# An antibody Fv against an AsnC family regulator

The binder covers a helix, the loop that follows it and nearby strands on its target, an AsnC family transcriptional regulator from Rhodobacterales. All structures and outcomes here are computed predictions, and none has been checked by experiment.

Target sequence: MRCVFVNIRCKPGTSYKVAEDIALREFHSELYSTSGPFDLLLKLYISDKDDVGKFINENLLQIPNIERTETTLTFKAF

Starting Fv: VH: QVQLQQSGPELEKPGASVKISCKASGYTFTDHNMNWVKQSHGKSLEWIGLILPFSGRTSYNQKFRGKATLTVDKSSSTAYMDLLSLTSEDSAVYFCARYDPFTGALDYWGSGTPVTVSS VL: DIELTQSPAIMSASPGEKVTMTCSASSSVSNVHWYQQKSGTSPKRWIYDTSKLFSGVPGRFSGSGSGNSYSLTISSVEAEDDATYYCQQHRNGYKTFGSGTKVEIK

The predicted pose of the binder on its target:
Amino acid sequence: MRCVFVNIRCKPGTSYKVAEDIALREFHSELYSTSGPFDLLLKLYISDKDDVGKFINENLLQIPNIERTETTLTFKAF
Amino acid sequence: QVQLQQSGPELEKPGASVKISCKASGYTFTDHNMNWVKQSHGKSLEWIGLILPFSGRTSYNQKFRGKATLTVDKSSSTAYMDLLSLTSEDSAVYFCARYDPFTGALDYWGSGTPVTVSS
Amino acid sequence: DIELTQSPAIMSASPGEKVTMTCSASSSVSNVHWYQQKSGTSPKRWIYDTSKLFSGVPGRFSGSGSGNSYSLTISSVEAEDDATYYCQQHRNGYKTFGSGTKVEIK
Repeated sequence: MRCVFVNIRCKPGTSYKVAEDIALREFHSELYSTSGPFDLLLKLYISDKDDVGKFINENLLQIPNIERTETTLTFKAF
Repeated sequence: QVQLQQSGPELEKPGASVKISCKASGYTFTDHNMNWVKQSHGKSLEWIGLILPFSGRTSYNQKFRGKATLTVDKSSSTAYMDLLSLTSEDSAVYFCARYDPFTGALDYWGSGTPVTVSS
Repeated sequence: DIELTQSPAIMSASPGEKVTMTCSASSSVSNVHWYQQKSGTSPKRWIYDTSKLFSGVPGRFSGSGSGNSYSLTISSVEAEDDATYYCQQHRNGYKTFGSGTKVEIK
């Protein structure tokens, strides 16, 4: 299981609805509202055998009102 | 210490309705989705649906749409399930179960509420 | 949509025996979770993400598998392992449970 961080920018006024849509999917993940240039930060747990880009495109980016995402891959937890 | 305390056994007639409660303690109620599961005859487990406590939004198993309605009361940290138009097929034990986003599993389960519908 | 079939439905074992039960998915899944339920009680968290033990679960338990086929193994059963074990998968919040394997300890 590897961890990736996805910053999510939502259409204005929609971040709450996007957060609810994510929560209903029960991705193996933690979700936070954030300050700064993004509205949400998703800490996502993905199997080492799964394609991260495919997972995000097929599951996360299908959610309405997401304007853009920035995914940070991780290498080592300390 | 996480606890999910469910309301007690119900005995009802066909056509009646019942409301089952699940009071959560030992964690921030609005941080975890609440799921409901039916267990018939002490055997098969069927997922009924889930509810987001912070907004009240729900997702249901299609088999239970029109049968079950999930709600929450944030002020009392309590989740509810209403079962409508009861039949003998609804006789089962009903569990609430907390979703843990860290493990992706249902990590704490309520004590269970037996519902018996007389024929 | 996805059906999980557990095998065997019931098994007997003597203390010290190795037991393996299977969970077969009708189509490929990423992982399964396992729950233990003792007679008259609620299901209890047991194994998550196919192979990871929850805190307090004895080390004699292990899980493995991928795709369509998953298993739970008890390396040396003890009397307290008398229970029914359920596998579970989910996709986008929608959950399905296996049919259960009841382990009876002689």

Numbering is sequential along each chain. Binder residues are marked VH or VL, and all others belong to the target. Each step is compared with the current lead, initially the starting Fv.

## The VH CDR3 loop

Is binding impaired by changing VH tyrosine 99 to arginine? The tyrosine rests against Glu26 and hydrogen-bonds to the backbone of Glu26 and Phe27. No, predicted binding is preserved, and the current lead stays. Arginine keeps these contacts and adds a salt bridge to Glu26, for no evident gain.

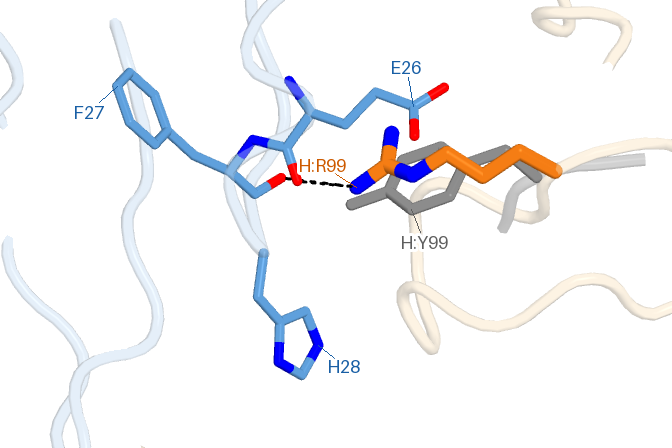
VH tyrosine 99 (gray) to arginine (orange), with target Glu26, Phe27 and His28 (blue). Throughout, dashed lines are the polar contacts of just the one model drawn; the text follows the consensus of the predictions, so the two can differ.

Is it favourable or unfavourable to change VH proline 101 to asparagine and VH glycine 104 to arginine? The proline shares a backbone hydrogen bond with Ser29, and the glycine grazes His28. Favourable, by prediction, and both edits enter the current lead. Asparagine lies against Ser29 and bonds to its backbone, while arginine reaches Phe27, Phe55 and the Tyr45 backbone. The broader contact may help, but neither edit can be credited alone.

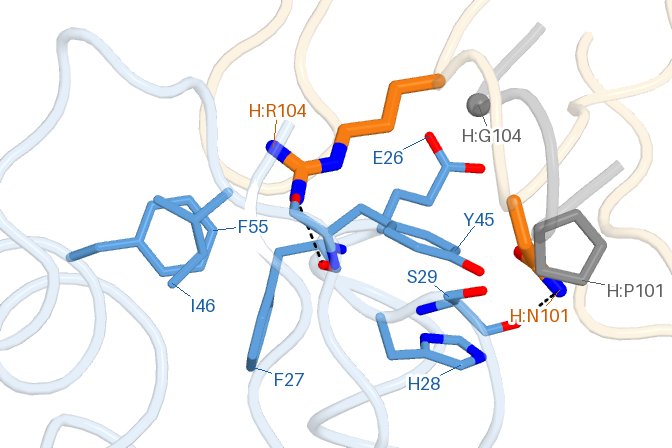
VH proline 101 to asparagine and VH glycine 104 to arginine, near Phe27, Ser29, Tyr45 and Phe55.

## VH CDR2 and VL CDR3 along the helix

What happens to complex formation on changing VH serine 55 to asparagine and VL glycine 93 to aspartate? The serine touches and hydrogen-bonds to Glu20, and the glycine pairs backbone to backbone with Arg25. It is predicted to be strongly disfavoured. Asparagine still bonds to Glu20, but both VL 93 and VL Asn92 lose their bonds to Arg25. Glycine may permit a loop shape that aspartate resists, though the edits are not separated.

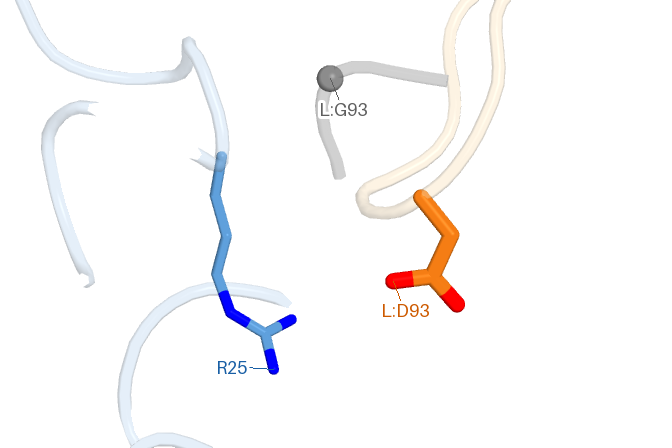
VL glycine 93 to aspartate beside Arg25, with the old binder overlaid on the new pose.

Is binding impaired by changing VH leucine 52 to methionine and VL asparagine 92 to arginine? The leucine sits against Glu20, Ala23 and Leu24, and the asparagine hydrogen-bonds to Arg25. Yes, predicted binding is impaired. Methionine keeps leucine's partners, and arginine lies along Arg25 and bonds to the Glu58 backbone. However, VH Phe54 and VH Ser55 lose packing against the helix, which may explain the cost.

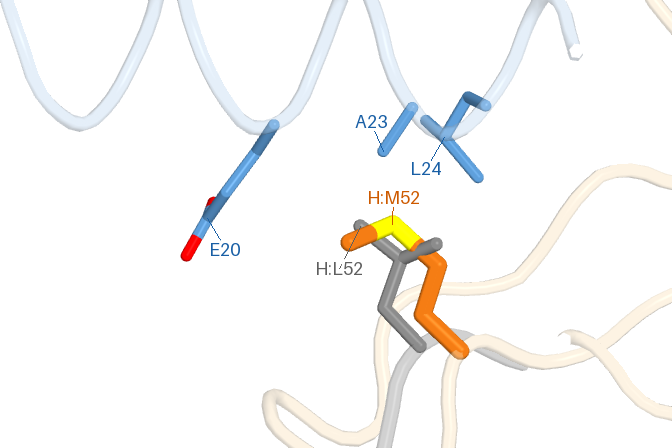
VH leucine 52 to methionine, with Glu20, Ala23 and Leu24.

## Glu26 and its surroundings

Is changing VH tyrosine 99 to glutamine favourable or unfavourable? The tyrosine covers Glu26 and bonds to its backbone. Strongly unfavourable, as modelled. Glutamine hydrogen-bonds to Glu26, but the pose shifts, and VH Asn33 and VH Leu50 no longer press against that residue. A polar bond seems a poor substitute for close packing here.

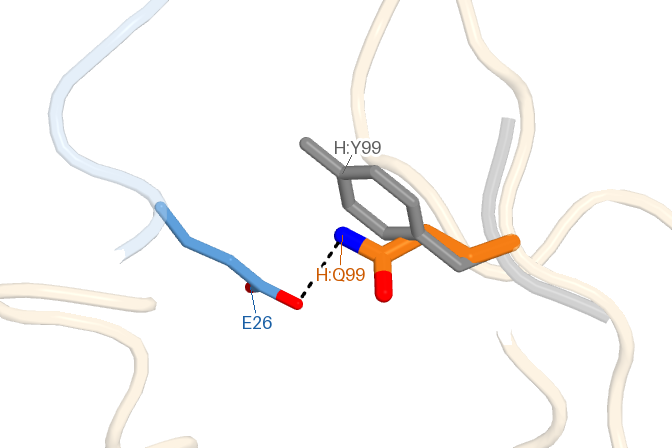
VH tyrosine 99 to glutamine beside Glu26, with the old binder overlaid on the new pose.

How does complex formation respond to changing VH arginine 104 to phenylalanine and VL lysine 52 to leucine? The arginine meets Phe27, Phe55 and the Tyr45 backbone, while the lysine only brushes Met1. It is predicted to be unaffected, and neither edit is kept. Phenylalanine retains the Phe27 contact and leucine finds no stable partner, suggesting that the other contacts are dispensable.

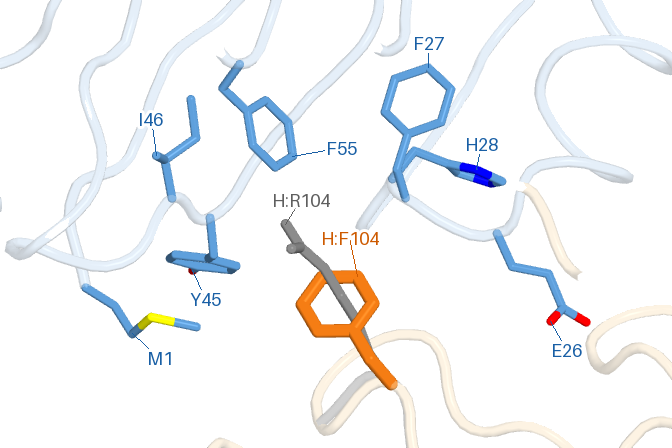
VH arginine 104 to phenylalanine, near Phe27, Tyr45 and Phe55.

Is binding impaired by changing VH asparagine 35 to arginine and VH arginine 57 to methionine? The asparagine hydrogen-bonds to Glu26, and VH Arg57 forms salt bridges with Glu20 and Asp21. Yes, predicted binding is severely impaired. The new arginine pairs with Glu26 and methionine touches Glu20 and Leu24, but VH Phe54 loses its helix contacts. Arginine may be too bulky at VH 35, though that edit is not tested alone.

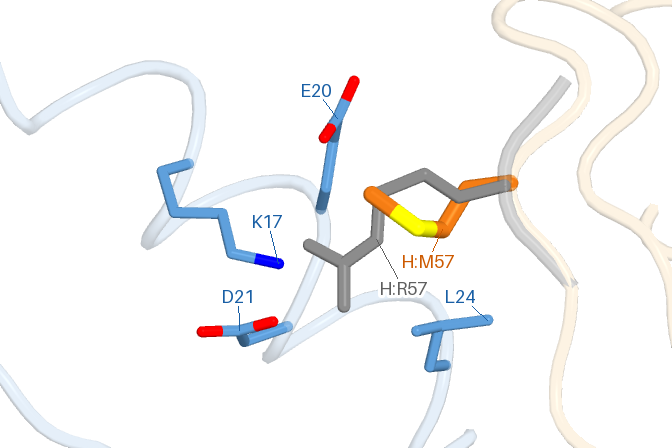
VH arginine 57 to methionine, with Lys17, Glu20, Asp21 and Leu24.

## The helix face around Glu20

Is changing VH arginine 57 to glycine favourable or unfavourable? Besides pairing with Glu20 and Asp21, the arginine lies near the positive Lys17. Neither; it looks neutral in the prediction, and arginine stays. Glycine hardly reaches Glu20 and Leu24. The salt bridges apparently add little overall, perhaps because repulsion from Lys17 offsets them.

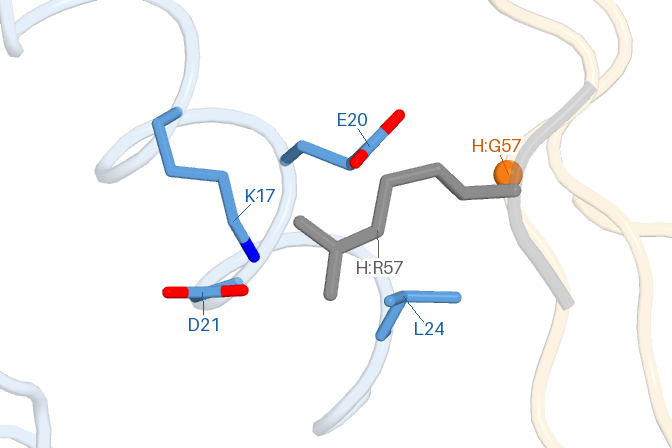
VH arginine 57 to glycine, with Lys17, Glu20, Asp21 and Leu24.

What does changing only VH leucine 52 to methionine do to complex formation? The leucine nestles against Glu20, Ala23 and Leu24. Complex formation is predicted to be strongly disfavoured. Methionine touches the same residues, yet VH Phe54 again loses Glu20 and Ala23. Branched leucine probably lets that neighbouring ring settle onto the helix in a way the longer methionine does not.

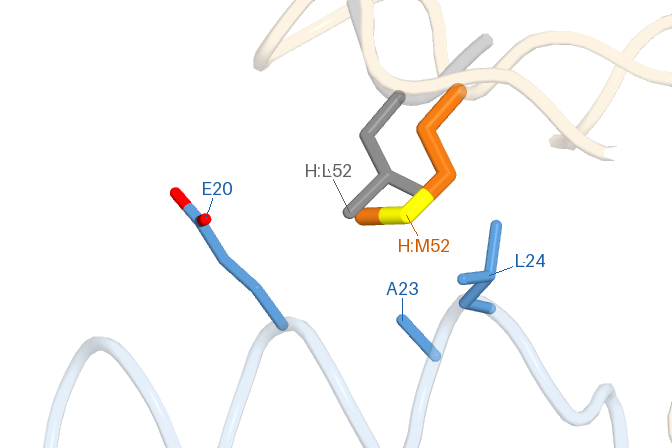
VH leucine 52 to methionine, against Glu20, Ala23 and Leu24.

## Around Met1, Arg25 and Tyr45

Is binding impaired by changing VH phenylalanine 102 to tyrosine? The phenylalanine leans on Tyr45. No, predicted binding is preserved, and the edit is set aside. Tyrosine keeps that contact and also touches Met1, so its hydroxyl seems tolerated without being useful.

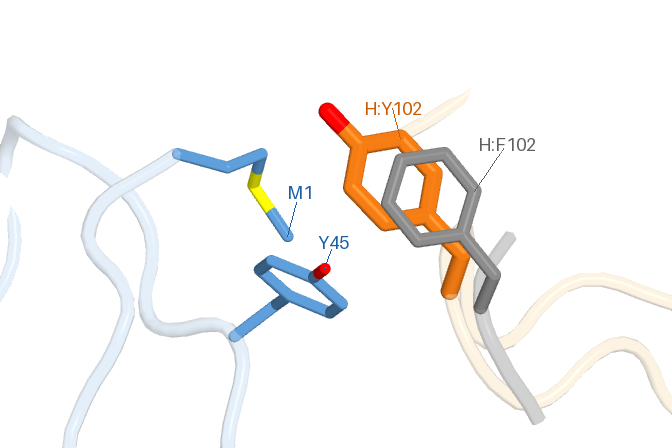
VH phenylalanine 102 to tyrosine, beside Met1 and Tyr45.

Is changing VL asparagine 92 to serine favourable or unfavourable? The asparagine hydrogen-bonds to Arg25. Neither; the prediction is neutral, and asparagine remains. Serine also bonds to Arg25, leaving the interface much as it was.

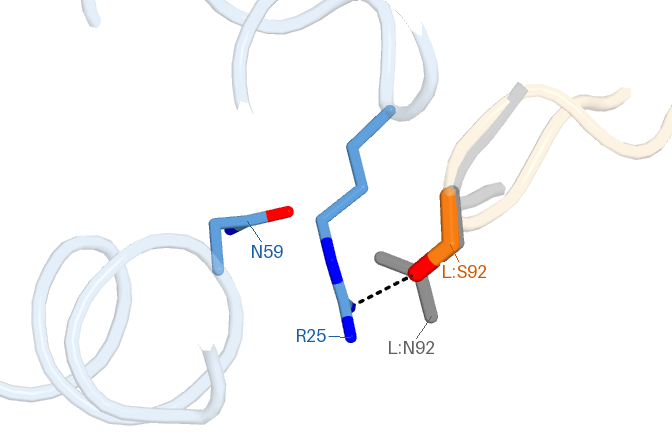
VL asparagine 92 to serine, with Arg25 and Asn59.

How does complex formation fare on changing VL lysine 52 to threonine? The lysine makes only glancing contact with Met1. It is predicted to be unaffected, so the current lead stands. Threonine has no lasting contact, like leucine before it, which suggests a peripheral position.

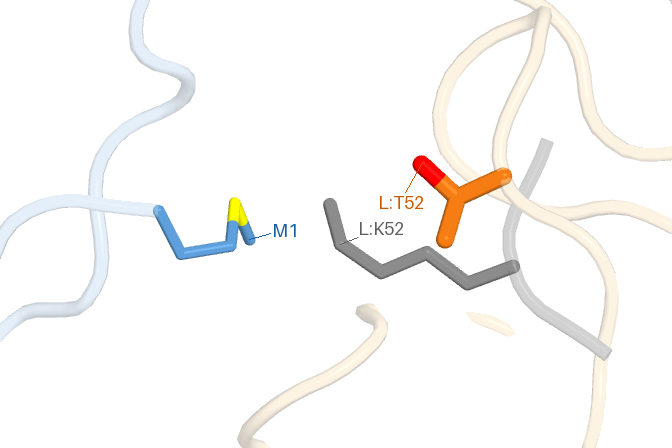
VL lysine 52 to threonine, near Met1.

Is binding impaired by changing VH arginine 104 to serine? The arginine lies across Phe27 and Phe55 and bonds to the Tyr45 backbone. No, it is predicted to be preserved, and arginine is retained. Serine touches His28 instead, and VH Phe54 and VH Phe102 lose packing at no clear cost. This hints that the earlier gain does not depend on arginine, and that lost VH Phe54 contacts cannot fully explain other setbacks.

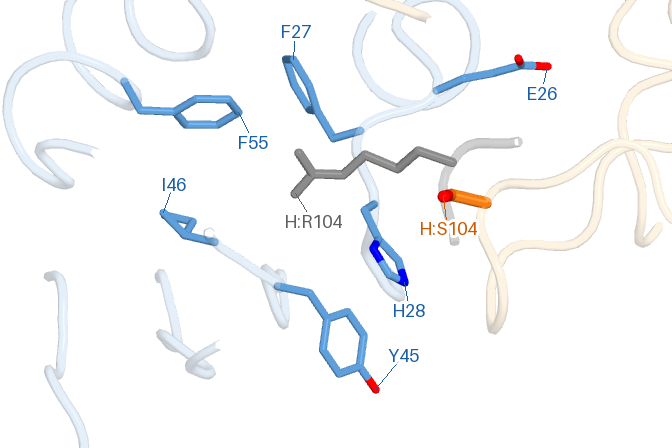
VH arginine 104 to serine, near Phe27, His28, Tyr45 and Phe55.

Is changing VL asparagine 92 to glycine favourable or unfavourable? The asparagine's hydrogen-bond partner is Arg25. Neither; it is modelled as neutral and is not kept. Glycine merely skims Leu24 and Arg25, so that bond appears optional.

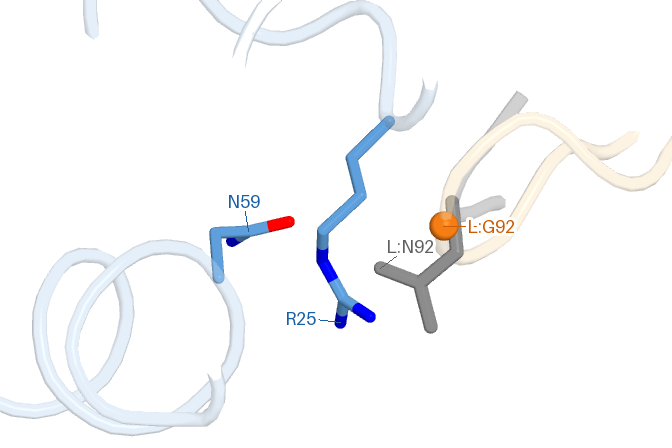
VL asparagine 92 to glycine, with Arg25 and Asn59.

## The Glu26 loop and its flanks

What becomes of complex formation on changing VH asparagine 33 to serine and VL aspartate 49 to arginine? The asparagine fits against Glu26 and bonds to it and to the Ala23 backbone, while the aspartate grazes Met1 and Ser47. It is predicted to be strongly disfavoured. Serine keeps only the bond to Glu26, arginine has no settled contact, and VH Leu50 loses Glu26. Serine may be too short to link helix and loop, although the VL charge reversal could contribute.

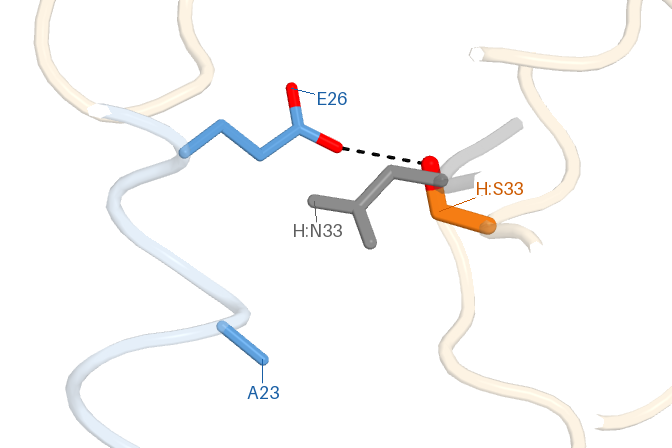
VH asparagine 33 to serine, with Ala23 and Glu26.

Is binding impaired by changing VH tyrosine 99 to leucine? The tyrosine lies against Glu26 and hydrogen-bonds to its backbone. Not at all; predicted binding is enhanced, and leucine joins the current lead. It gives up the bond but stays against Glu26. Tyrosine, arginine and leucine all provide this packing and glutamine does not, so packing probably matters most. The contacts do not explain why leucine does best.

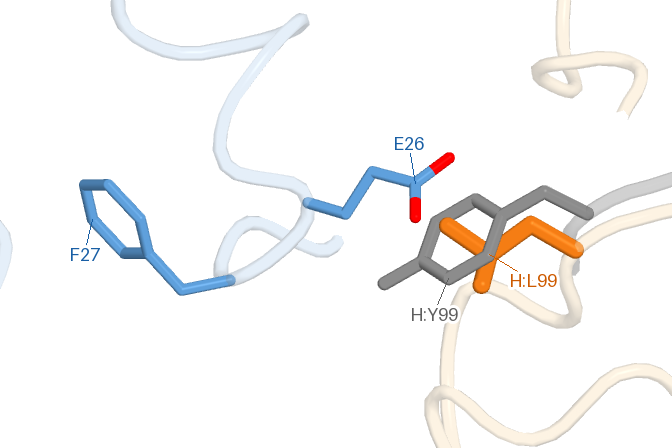
VH tyrosine 99 to leucine, beside Glu26 and Phe27.

Is it favourable or unfavourable to change VH arginine 57 to asparagine and VH arginine 104 to methionine? The first arginine pairs with Glu20 and Asp21 and touches Leu24. The second rests on Phe27 and bonds to the Phe27 and Tyr45 backbones. Strongly unfavourable, by prediction. Asparagine bonds to Glu20, methionine meets Phe27 and His28, and VH Phe54 and VH Ser55 lose helix packing. Each arginine is replaceable in earlier steps, so the cause may be their joint loss, these particular substitutes or the changed lead.

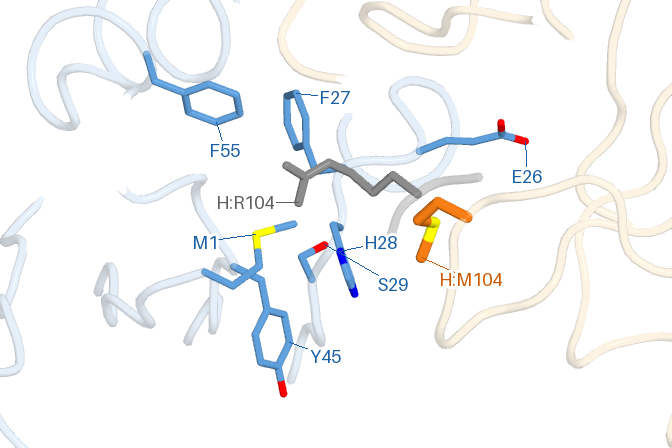
VH arginine 104 to methionine, near Phe27, His28 and Tyr45.

## The whole interface

The best design carries VH proline 101 to asparagine, VH glycine 104 to arginine and VH tyrosine 99 to leucine. It is predicted to bind far better than the start, with a confidently modelled interface.

Final Fv: VH: QVQLQQSGPELEKPGASVKISCKASGYTFTDHNMNWVKQSHGKSLEWIGLILPFSGRTSYNQKFRGKATLTVDKSSSTAYMDLLSLTSEDSAVYFCARLDNFTRALDYWGSGTPVTVSS VL: DIELTQSPAIMSASPGEKVTMTCSASSSVSNVHWYQQKSGTSPKRWIYDTSKLFSGVPGRFSGSGSGNSYSLTISSVEAEDDATYYCQQHRNGYKTFGSGTKVEIK

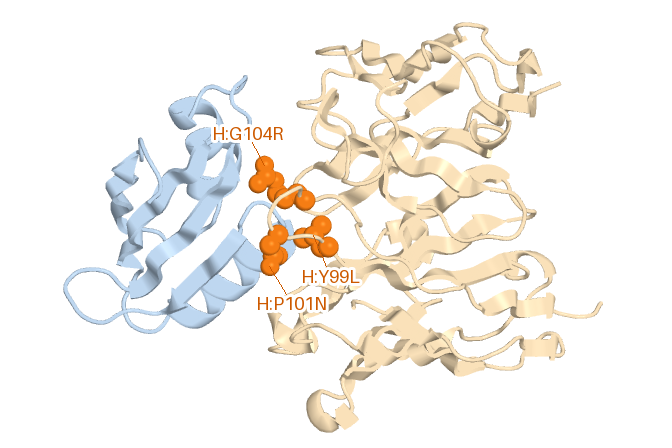
The final complex, with the target pale blue, the binder pale orange and the changed side chains as orange spheres.

The predictions favour a binder that surrounds Glu26, with hydrogen bonds from VH Asn33 and VH Asn35, a positive charge from VL Lys95, and nonpolar packing from VH Leu50 and VH Leu99. Along the helix they favour leucine at VH 52, next to aromatic VH Phe54, with VL Gly93 bonded to the Arg25 backbone. Polar VH Asn101 and long VH Arg104 are favoured when introduced together.

VL 52 and VL 92 accept varied side chains, and VH 102 takes either aromatic residue tried. The predictions argue against methionine at VH 52 and glutamine at VH 99. On the less certain evidence of paired edits, they also discourage shortening VH 33, enlarging VH 35, putting aspartate at VL 93 and replacing VH Arg57 and VH Arg104 at once.